Interviewer: What is the target, and where does the binder sit?

Designer: It is a bacterial ribosomal protein, and the binder, a nanobody, sits on a mostly helical surface. All structures and effects on binding here are computed, not measured.

Interviewer: The target sequence is: MRGHRDLKVYQSVYRLAMEIFNESKIFPKEERYSLTDQVRRSSRSVAANIAEGYRKRRYPNMFVSKMADADSEATETQVWLDFACDCDYLSQERRDKLVSGYEEVGRMLGSMMSTPEKFKI

The starting nanobody is: QVQLVESGGGSVQPGESLRLSCQASGRIFRIHFMAWYRQAPGKQRELVARITESGSTIYGDSAWGRFTISRDNTRNTVYLQMTSLNVEDTAVYYCNGIIRDEDDPDNFANYWGRGTQVTVSS

Predicted complex (target, then binder):
Amino acid sequence: MRGHRDLKVYQSVYRLAMEIFNESKIFPKEERYSLTDQVRRSSRSVAANIAEGYRKRRYPNMFVSKMADADSEATETQVWLDFACDCDYLSQERRDKLVSGYEEVGRMLGSMMSTPEKFKI
Amino acid sequence: QVQLVESGGGSVQPGESLRLSCQASGRIFRIHFMAWYRQAPGKQRELVARITESGSTIYGDSAWGRFTISRDNTRNTVYLQMTSLNVEDTAVYYCNGIIRDEDDPDNFANYWGRGTQVTVSS
Repeated sequence: MRGHRDLKVYQSVYRLAMEIFNESKIFPKEERYSLTDQVRRSSRSVAANIAEGYRKRRYPNMFVSKMADADSEATETQVWLDFACDCDYLSQERRDKLVSGYEEVGRMLGSMMSTPEKFKI
Repeated sequence: QVQLVESGGGSVQPGESLRLSCQASGRIFRIHFMAWYRQAPGKQRELVARITESGSTIYGDSAWGRFTISRDNTRNTVYLQMTSLNVEDTAVYYCNGIIRDEDDPDNFANYWGRGTQVTVSS
């Protein structure tokens, strides 16, 4: 494994963050420093926390803590996607696909937190 | 010391219902999530359901549509309501928690209960 970039969960959250970046390009200008900023920040933070947690895998509780942070940011991102959909910035179909992606991320992060010994070095 | 204690397991007939509970006790600072896993003989442990402190839920494939996880925020207790049980649901059901205790409030740790047996047979 060549580092955090080889983790399936990392690849998934990176792709989801890029999808959100592209979808949010068309969000209204009045959201630039609010919803758009928040959803881009939270979606990118999921990836950042996974990478940081991977580097801490020698210490199971630190690994679990960073994966819990990533899981929290994934949940926050879903909240922003719900708002974007309800404000009509994002179609229901696109919102459902993105949220389904973050639900799968939640399952992967949960599994990692519940079995941290599998990642210990 | 944080402990997770399951209850509500037992033997039932196909089609019946059971409600499992898991109480987290000890010096708890924060719970990230609590979850139910199950392990049937000869099989890998699998996620049944999880619920975060805010109430967000994720279900495993085998539980979706038949089982419901819920949380009593005032008692640090989670429940698994199981309906339409069949023989494939026979397993030991384990409570899992990702919890910050007050002895190390900066870090979450992984906790497991001892499990409760659920047996579905005619």

Numbering is sequential along each chain, not by antibody convention. What does R100->K do in CDR3?

Designer: R100 has no lasting target contact. The substitution is predicted to be advantageous and becomes the baseline, the design to beat. Lysine makes no lasting contact either, and binder Y37 loses its hydrogen bond to target S114, so the contacts leave the gain unexplained.

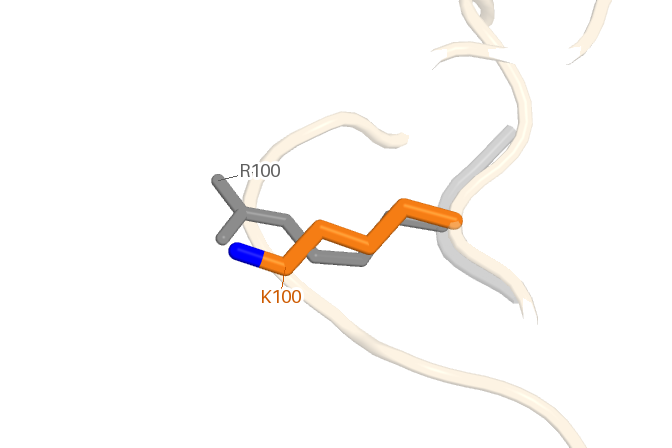
R100->K has no target residue near enough to draw; close-ups show old side chains gray, new ones orange and target residues blue. Throughout, dashed lines are the polar contacts of just the one model drawn; the discussion ignores those that don't recur across predictions.

Interviewer: In CDR3, N110 hydrogen-bonds to the target's S114 backbone and rests against S114 and P116. What about N110->Y?

Designer: That is predicted to be severely damaging. Tyrosine reaches target P60, N61, V64 and P116 but gives up S114. The added packing apparently cannot replace that hydrogen bond.

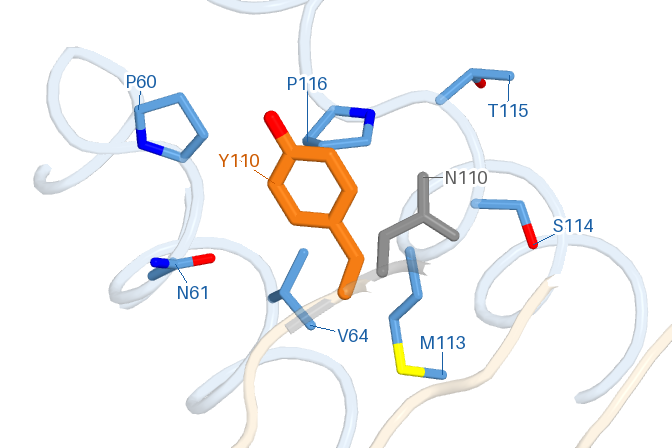
N110->Y is shown with target P60, N61, V64, S114 and P116.

Interviewer: And N110->W, replacing the same contacts?

Designer: It too is predicted to be very damaging. Tryptophan lies against target P60, V64 and P116, again without the S114 bond, suggesting that large rings fit poorly here.

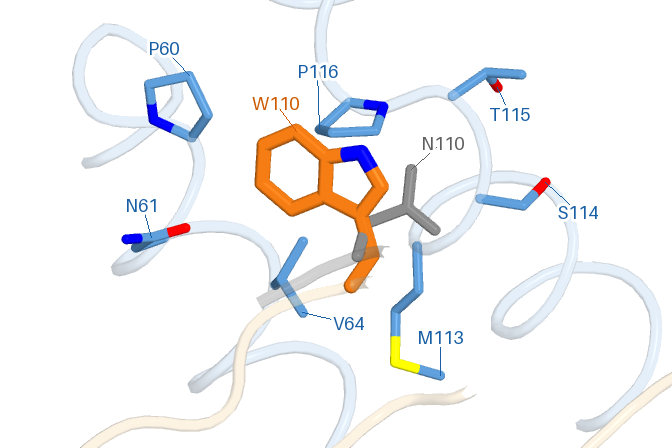
N110->W appears beside target P60, V64, S114 and P116.

Interviewer: How does E53->S + F108->Y + N110->S fare?

Designer: E53 in CDR2 has no stable contact, F108 in CDR3 meets target S65 and A68, and N110 holds target S114. This candidate is predicted to be advantageous and becomes the baseline. S53 stays free, Y108 preserves the packing and a backbone bond to target S65, and S110 keeps the S114 bond. Binder Y37 and N96 also gain contacts with S114. A smaller polar residue may let its neighbours close in, though no substitution earns the credit alone.

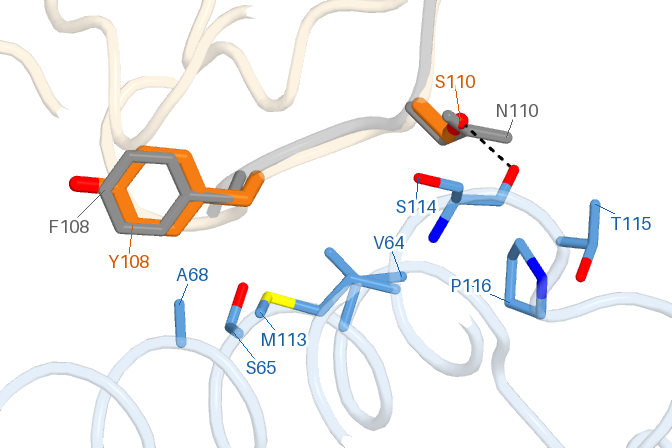
F108->Y + N110->S is shown with target S65, A68 and S114.

Interviewer: What if S110->G removes the side chain bonding to target S114?

Designer: The change is predicted to be damaging. Glycine makes no lasting contact, and binder Y37 and N96 stop packing against S114. The serine hydroxyl probably helps organize this cluster.

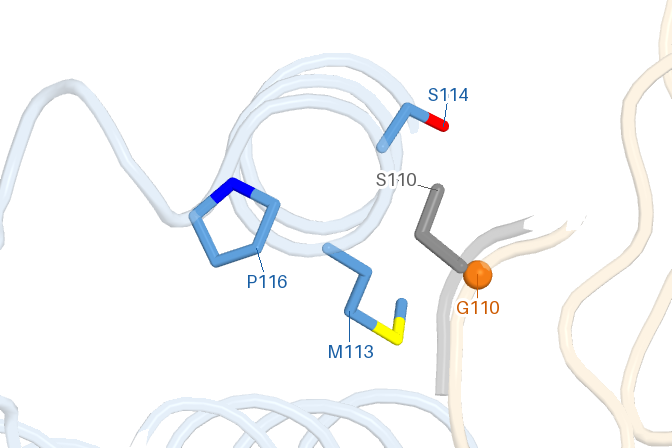
S110->G appears with target M113, S114 and P116.

Interviewer: What about R50->Y + S56->R + S110->N?

Designer: In CDR2, R50 forms a salt bridge with target D71 and S56 grazes target T75, while S110 bonds to target S114. The combination is predicted to be strongly damaging. Y50 bonds to the target's G106 backbone, R56 engages D71 and T75, and N110 retains the S114 bond, though binder W112 loses its own. A relocated salt bridge may not be equivalent, but the three effects cannot be separated.

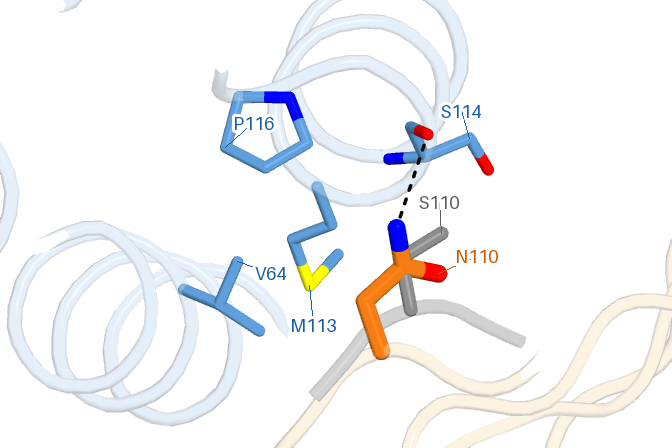
S110->N is shown near target V64, M113, S114 and P116.

Interviewer: And R50->L alone, at that bridge to target D71?

Designer: It is predicted to be damaging. Leucine finds no stable partner. Shorter and uncharged, it cannot pair with the aspartate, which likely explains the cost.

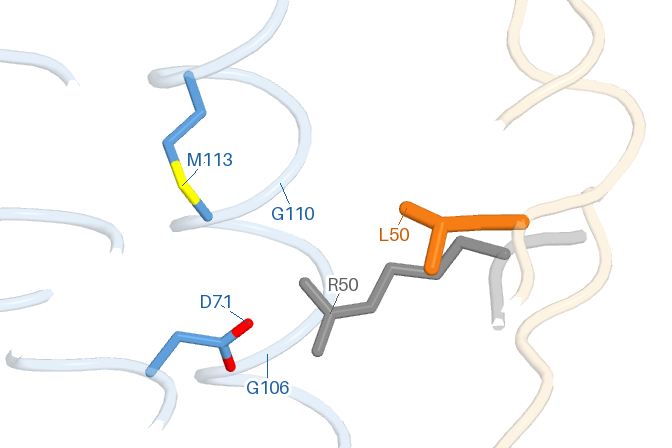
R50->L appears with target D71, G106, G110 and M113.

Interviewer: What happens with I98->L + Y108->F + S110->E, all in CDR3?

Designer: I98 contacts target M113, Y108 meets target S65 and A68, and S110 holds target S114. This candidate is predicted to be severely damaging. It cannot be placed reliably on the target, so its contacts are unknown. Glutamate might suit position 110 poorly, since it cannot donate a hydrogen bond as serine does.

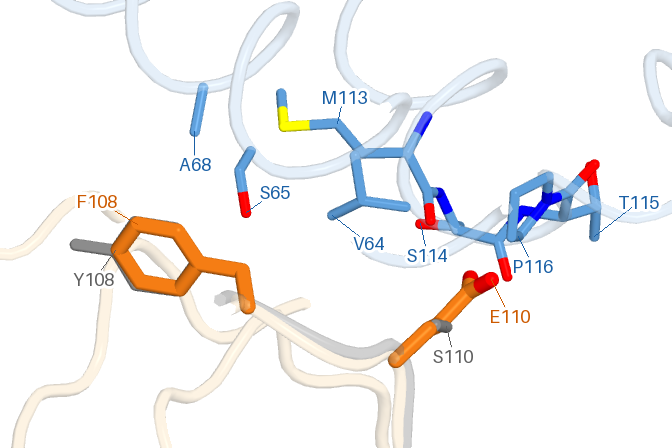
Y108->F + S110->E is overlaid on the baseline pose near target S65, A68 and S114.

Interviewer: I58 in CDR2 lies against target G106 and R107. What does I58->G do?

Designer: Glycine is predicted to be highly damaging there. It keeps no regular contact, suggesting that isoleucine's hydrophobic cover over this helix matters.

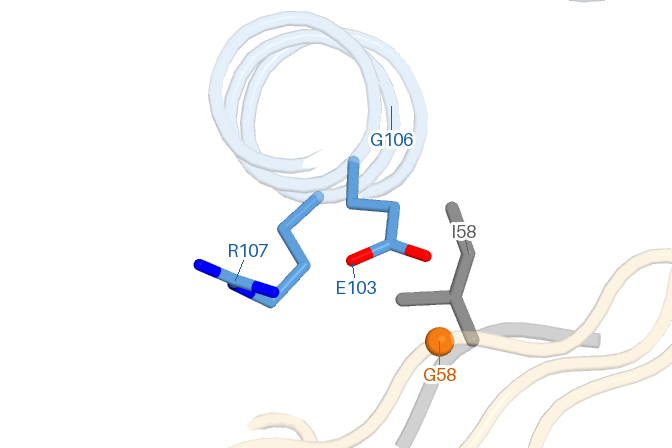
I58->G is shown with target E103, G106 and R107.

Interviewer: F33 in CDR1 rests on target G110 and M113. What about F33->L?

Designer: This is predicted to be advantageous and joins the baseline. Leucine only brushes target D71 and M113, but binder R50, I58 and Y59 gain contacts with target G106, E103 and R107, respectively. Binder Y37 and N96 lose hydrogen bonds to target S114. Removing the ring may let CDR2 settle closer.

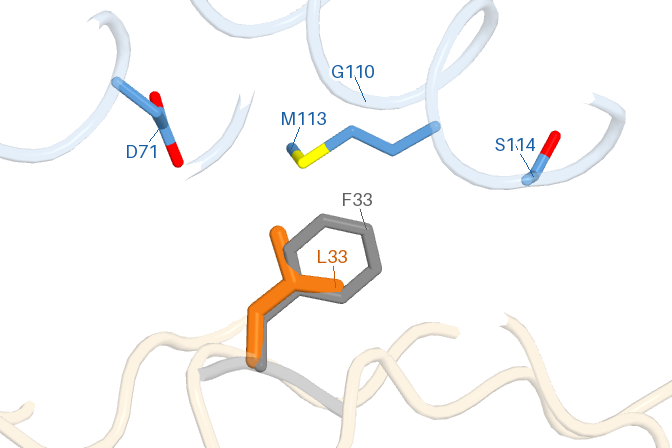
F33->L appears beside target D71, G110, M113 and S114.

Interviewer: How does R50->L + D104->N + S110->D compare?

Designer: R50 now engages target D71 and G106, D104 in CDR3 grazes target N61, and S110 bonds to target S114. Together the substitutions are predicted to be very damaging, and no dependable binding arrangement emerges. Losing the arginine probably contributes, given its earlier cost alone.

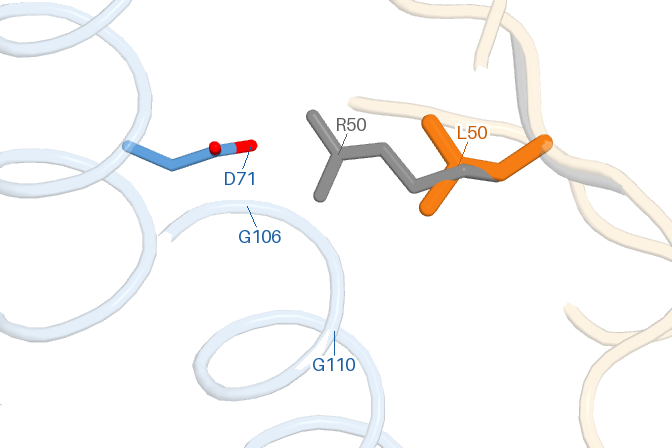
R50->L is overlaid on the baseline pose with target D71, G106 and G110.

Interviewer: And Y59->F + D104->S + Y108->W?

Designer: Y59 in CDR2 bonds through its backbone to target R107, D104 skims target N61, and Y108 meets target S65 and A68. The candidate is predicted to be damaging. Both aromatic positions keep their backbone bonds, W108 adds target V64, and S104 has no lasting contact. These modest shifts do not explain the loss.

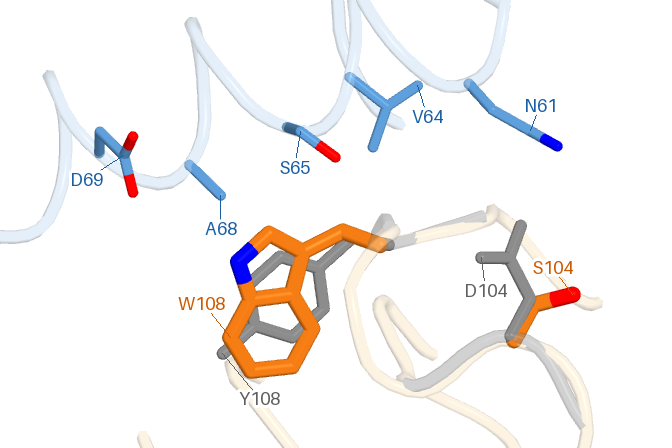
Y108->W + D104->S is shown with target N61, V64, S65 and A68.

Interviewer: Binder I58 now touches target E103, G106 and R107. What does I58->F do?

Designer: It is predicted to be strongly damaging. Phenylalanine retains only R107, and binder L47 and Y59 lose their contacts with that residue. Taken with the glycine result, this suggests that the position needs a particular shape as well as hydrophobicity.

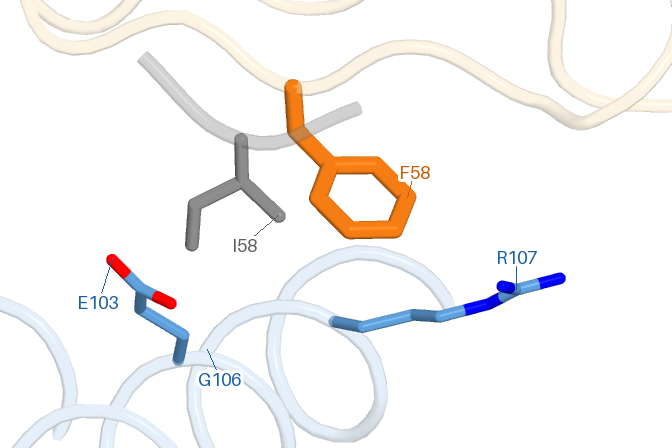
I58->F appears with target E103, G106 and R107.

Interviewer: What about R30->G + D101->R + N107->A?

Designer: R30 in CDR1 and D101 in CDR3 have no stable contacts, while binder N107 leans on target N61. The set is predicted to be advantageous and becomes the baseline. G30 and R101 remain unengaged, and A107 forms a backbone hydrogen bond to target S65. CDR3 may sit better, although the individual contributions are unresolved.

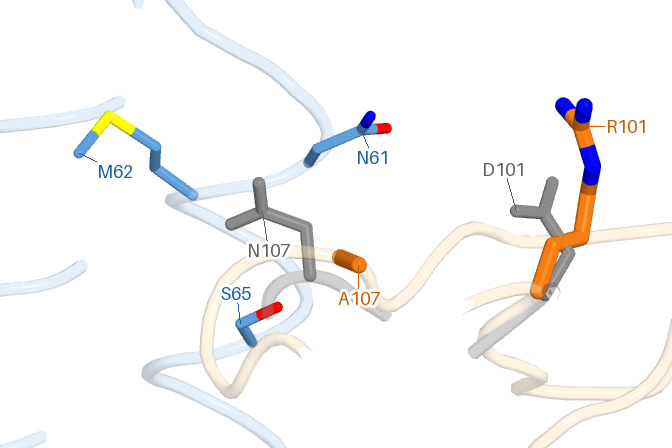
N107->A + D101->R is shown with target N61, M62 and S65.

Interviewer: How does T52->N + I98->W + A109->N fare?

Designer: T52 in CDR2 brushes target D71, I98 rests on target M113, and A109 in CDR3 skims target N61 and V64. This is predicted to be severely damaging, with no trustworthy placement from which to read contacts. Tryptophan might crowd M113, but that is conjecture.

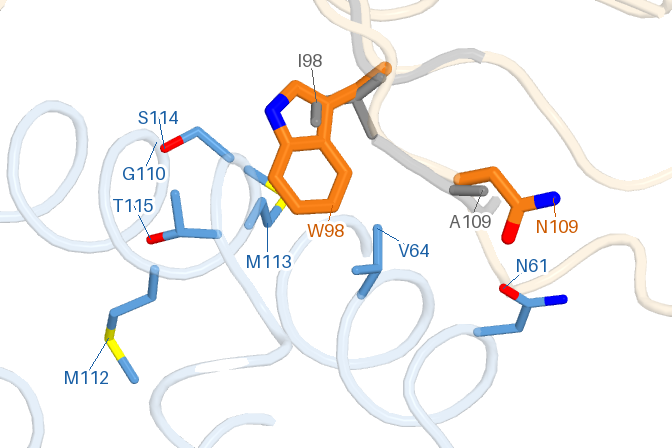
I98->W + A109->N is overlaid on the baseline pose near target N61, V64 and M113.

Interviewer: And T52->R + Y59->I + P105->A?

Designer: T52 lightly touches target D71, while Y59 and CDR3's P105 make backbone bonds to target R107 and S65, respectively. The candidate is predicted to be highly damaging. R52 forms a salt bridge with D71, but binder R50 loses its own, and both backbone bonds disappear. The new arginine may displace a useful interaction, though the other substitutions could matter as much.

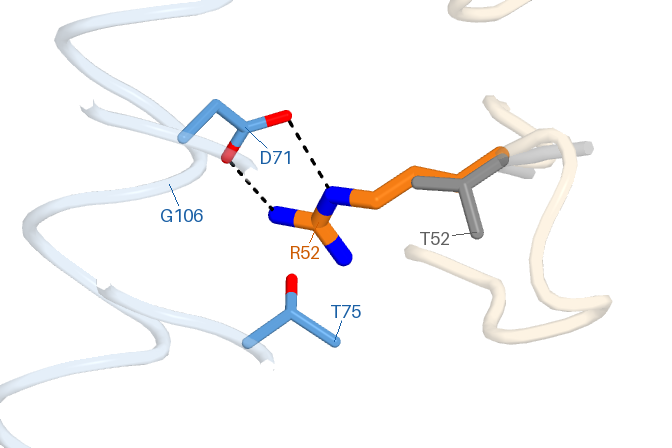
T52->R appears beside target D71, T75 and G106.

Interviewer: Which design comes out best overall?

Designer: The one carrying R30->G + F33->L + E53->S + R100->K + D101->R + N107->A + F108->Y + N110->S. It is predicted to bind far better than the start, with a confidently modelled interface.

Its sequence is: QVQLVESGGGSVQPGESLRLSCQASGRIFGIHLMAWYRQAPGKQRELVARITSSGSTIYGDSAWGRFTISRDNTRNTVYLQMTSLNVEDTAVYYCNGIIKREDDPDAYASYWGRGTQVTVSS

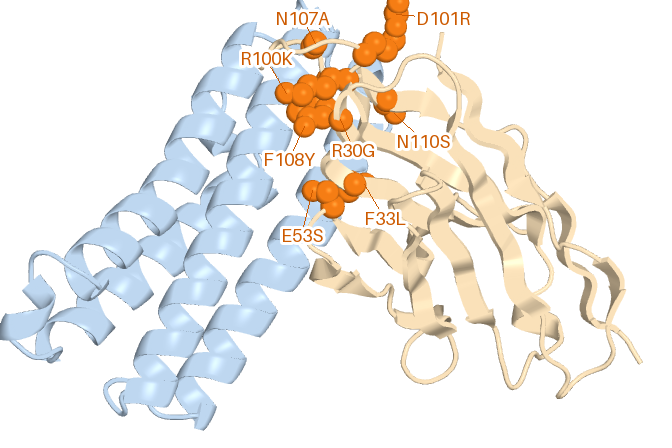
The final complex shows the target pale blue, the binder pale orange and side chains differing from the start as orange spheres.

Interviewer: So what does this target want from a binder?

Designer: The predictions favor arginine at binder position 50 to pair with target D71, which binder H32 also hydrogen-bonds. They favor a medium, branched hydrophobic residue, isoleucine, at 58 against target E103, G106 and R107, and leucine over phenylalanine at 33. Position 110 suits a small, neutral hydrogen-bonding side chain, joining binder Y37, N96 and W112 around target S114. Binder I98 covers target M113, and the backbone of binder residues 105 to 108 holds target S65.

They disfavor large rings or glycine at 58 and 110, and leucine at 50. Acidic residues at 110 and rival arginines near target D71 also look unfavorable, though that evidence comes only from combined substitutions.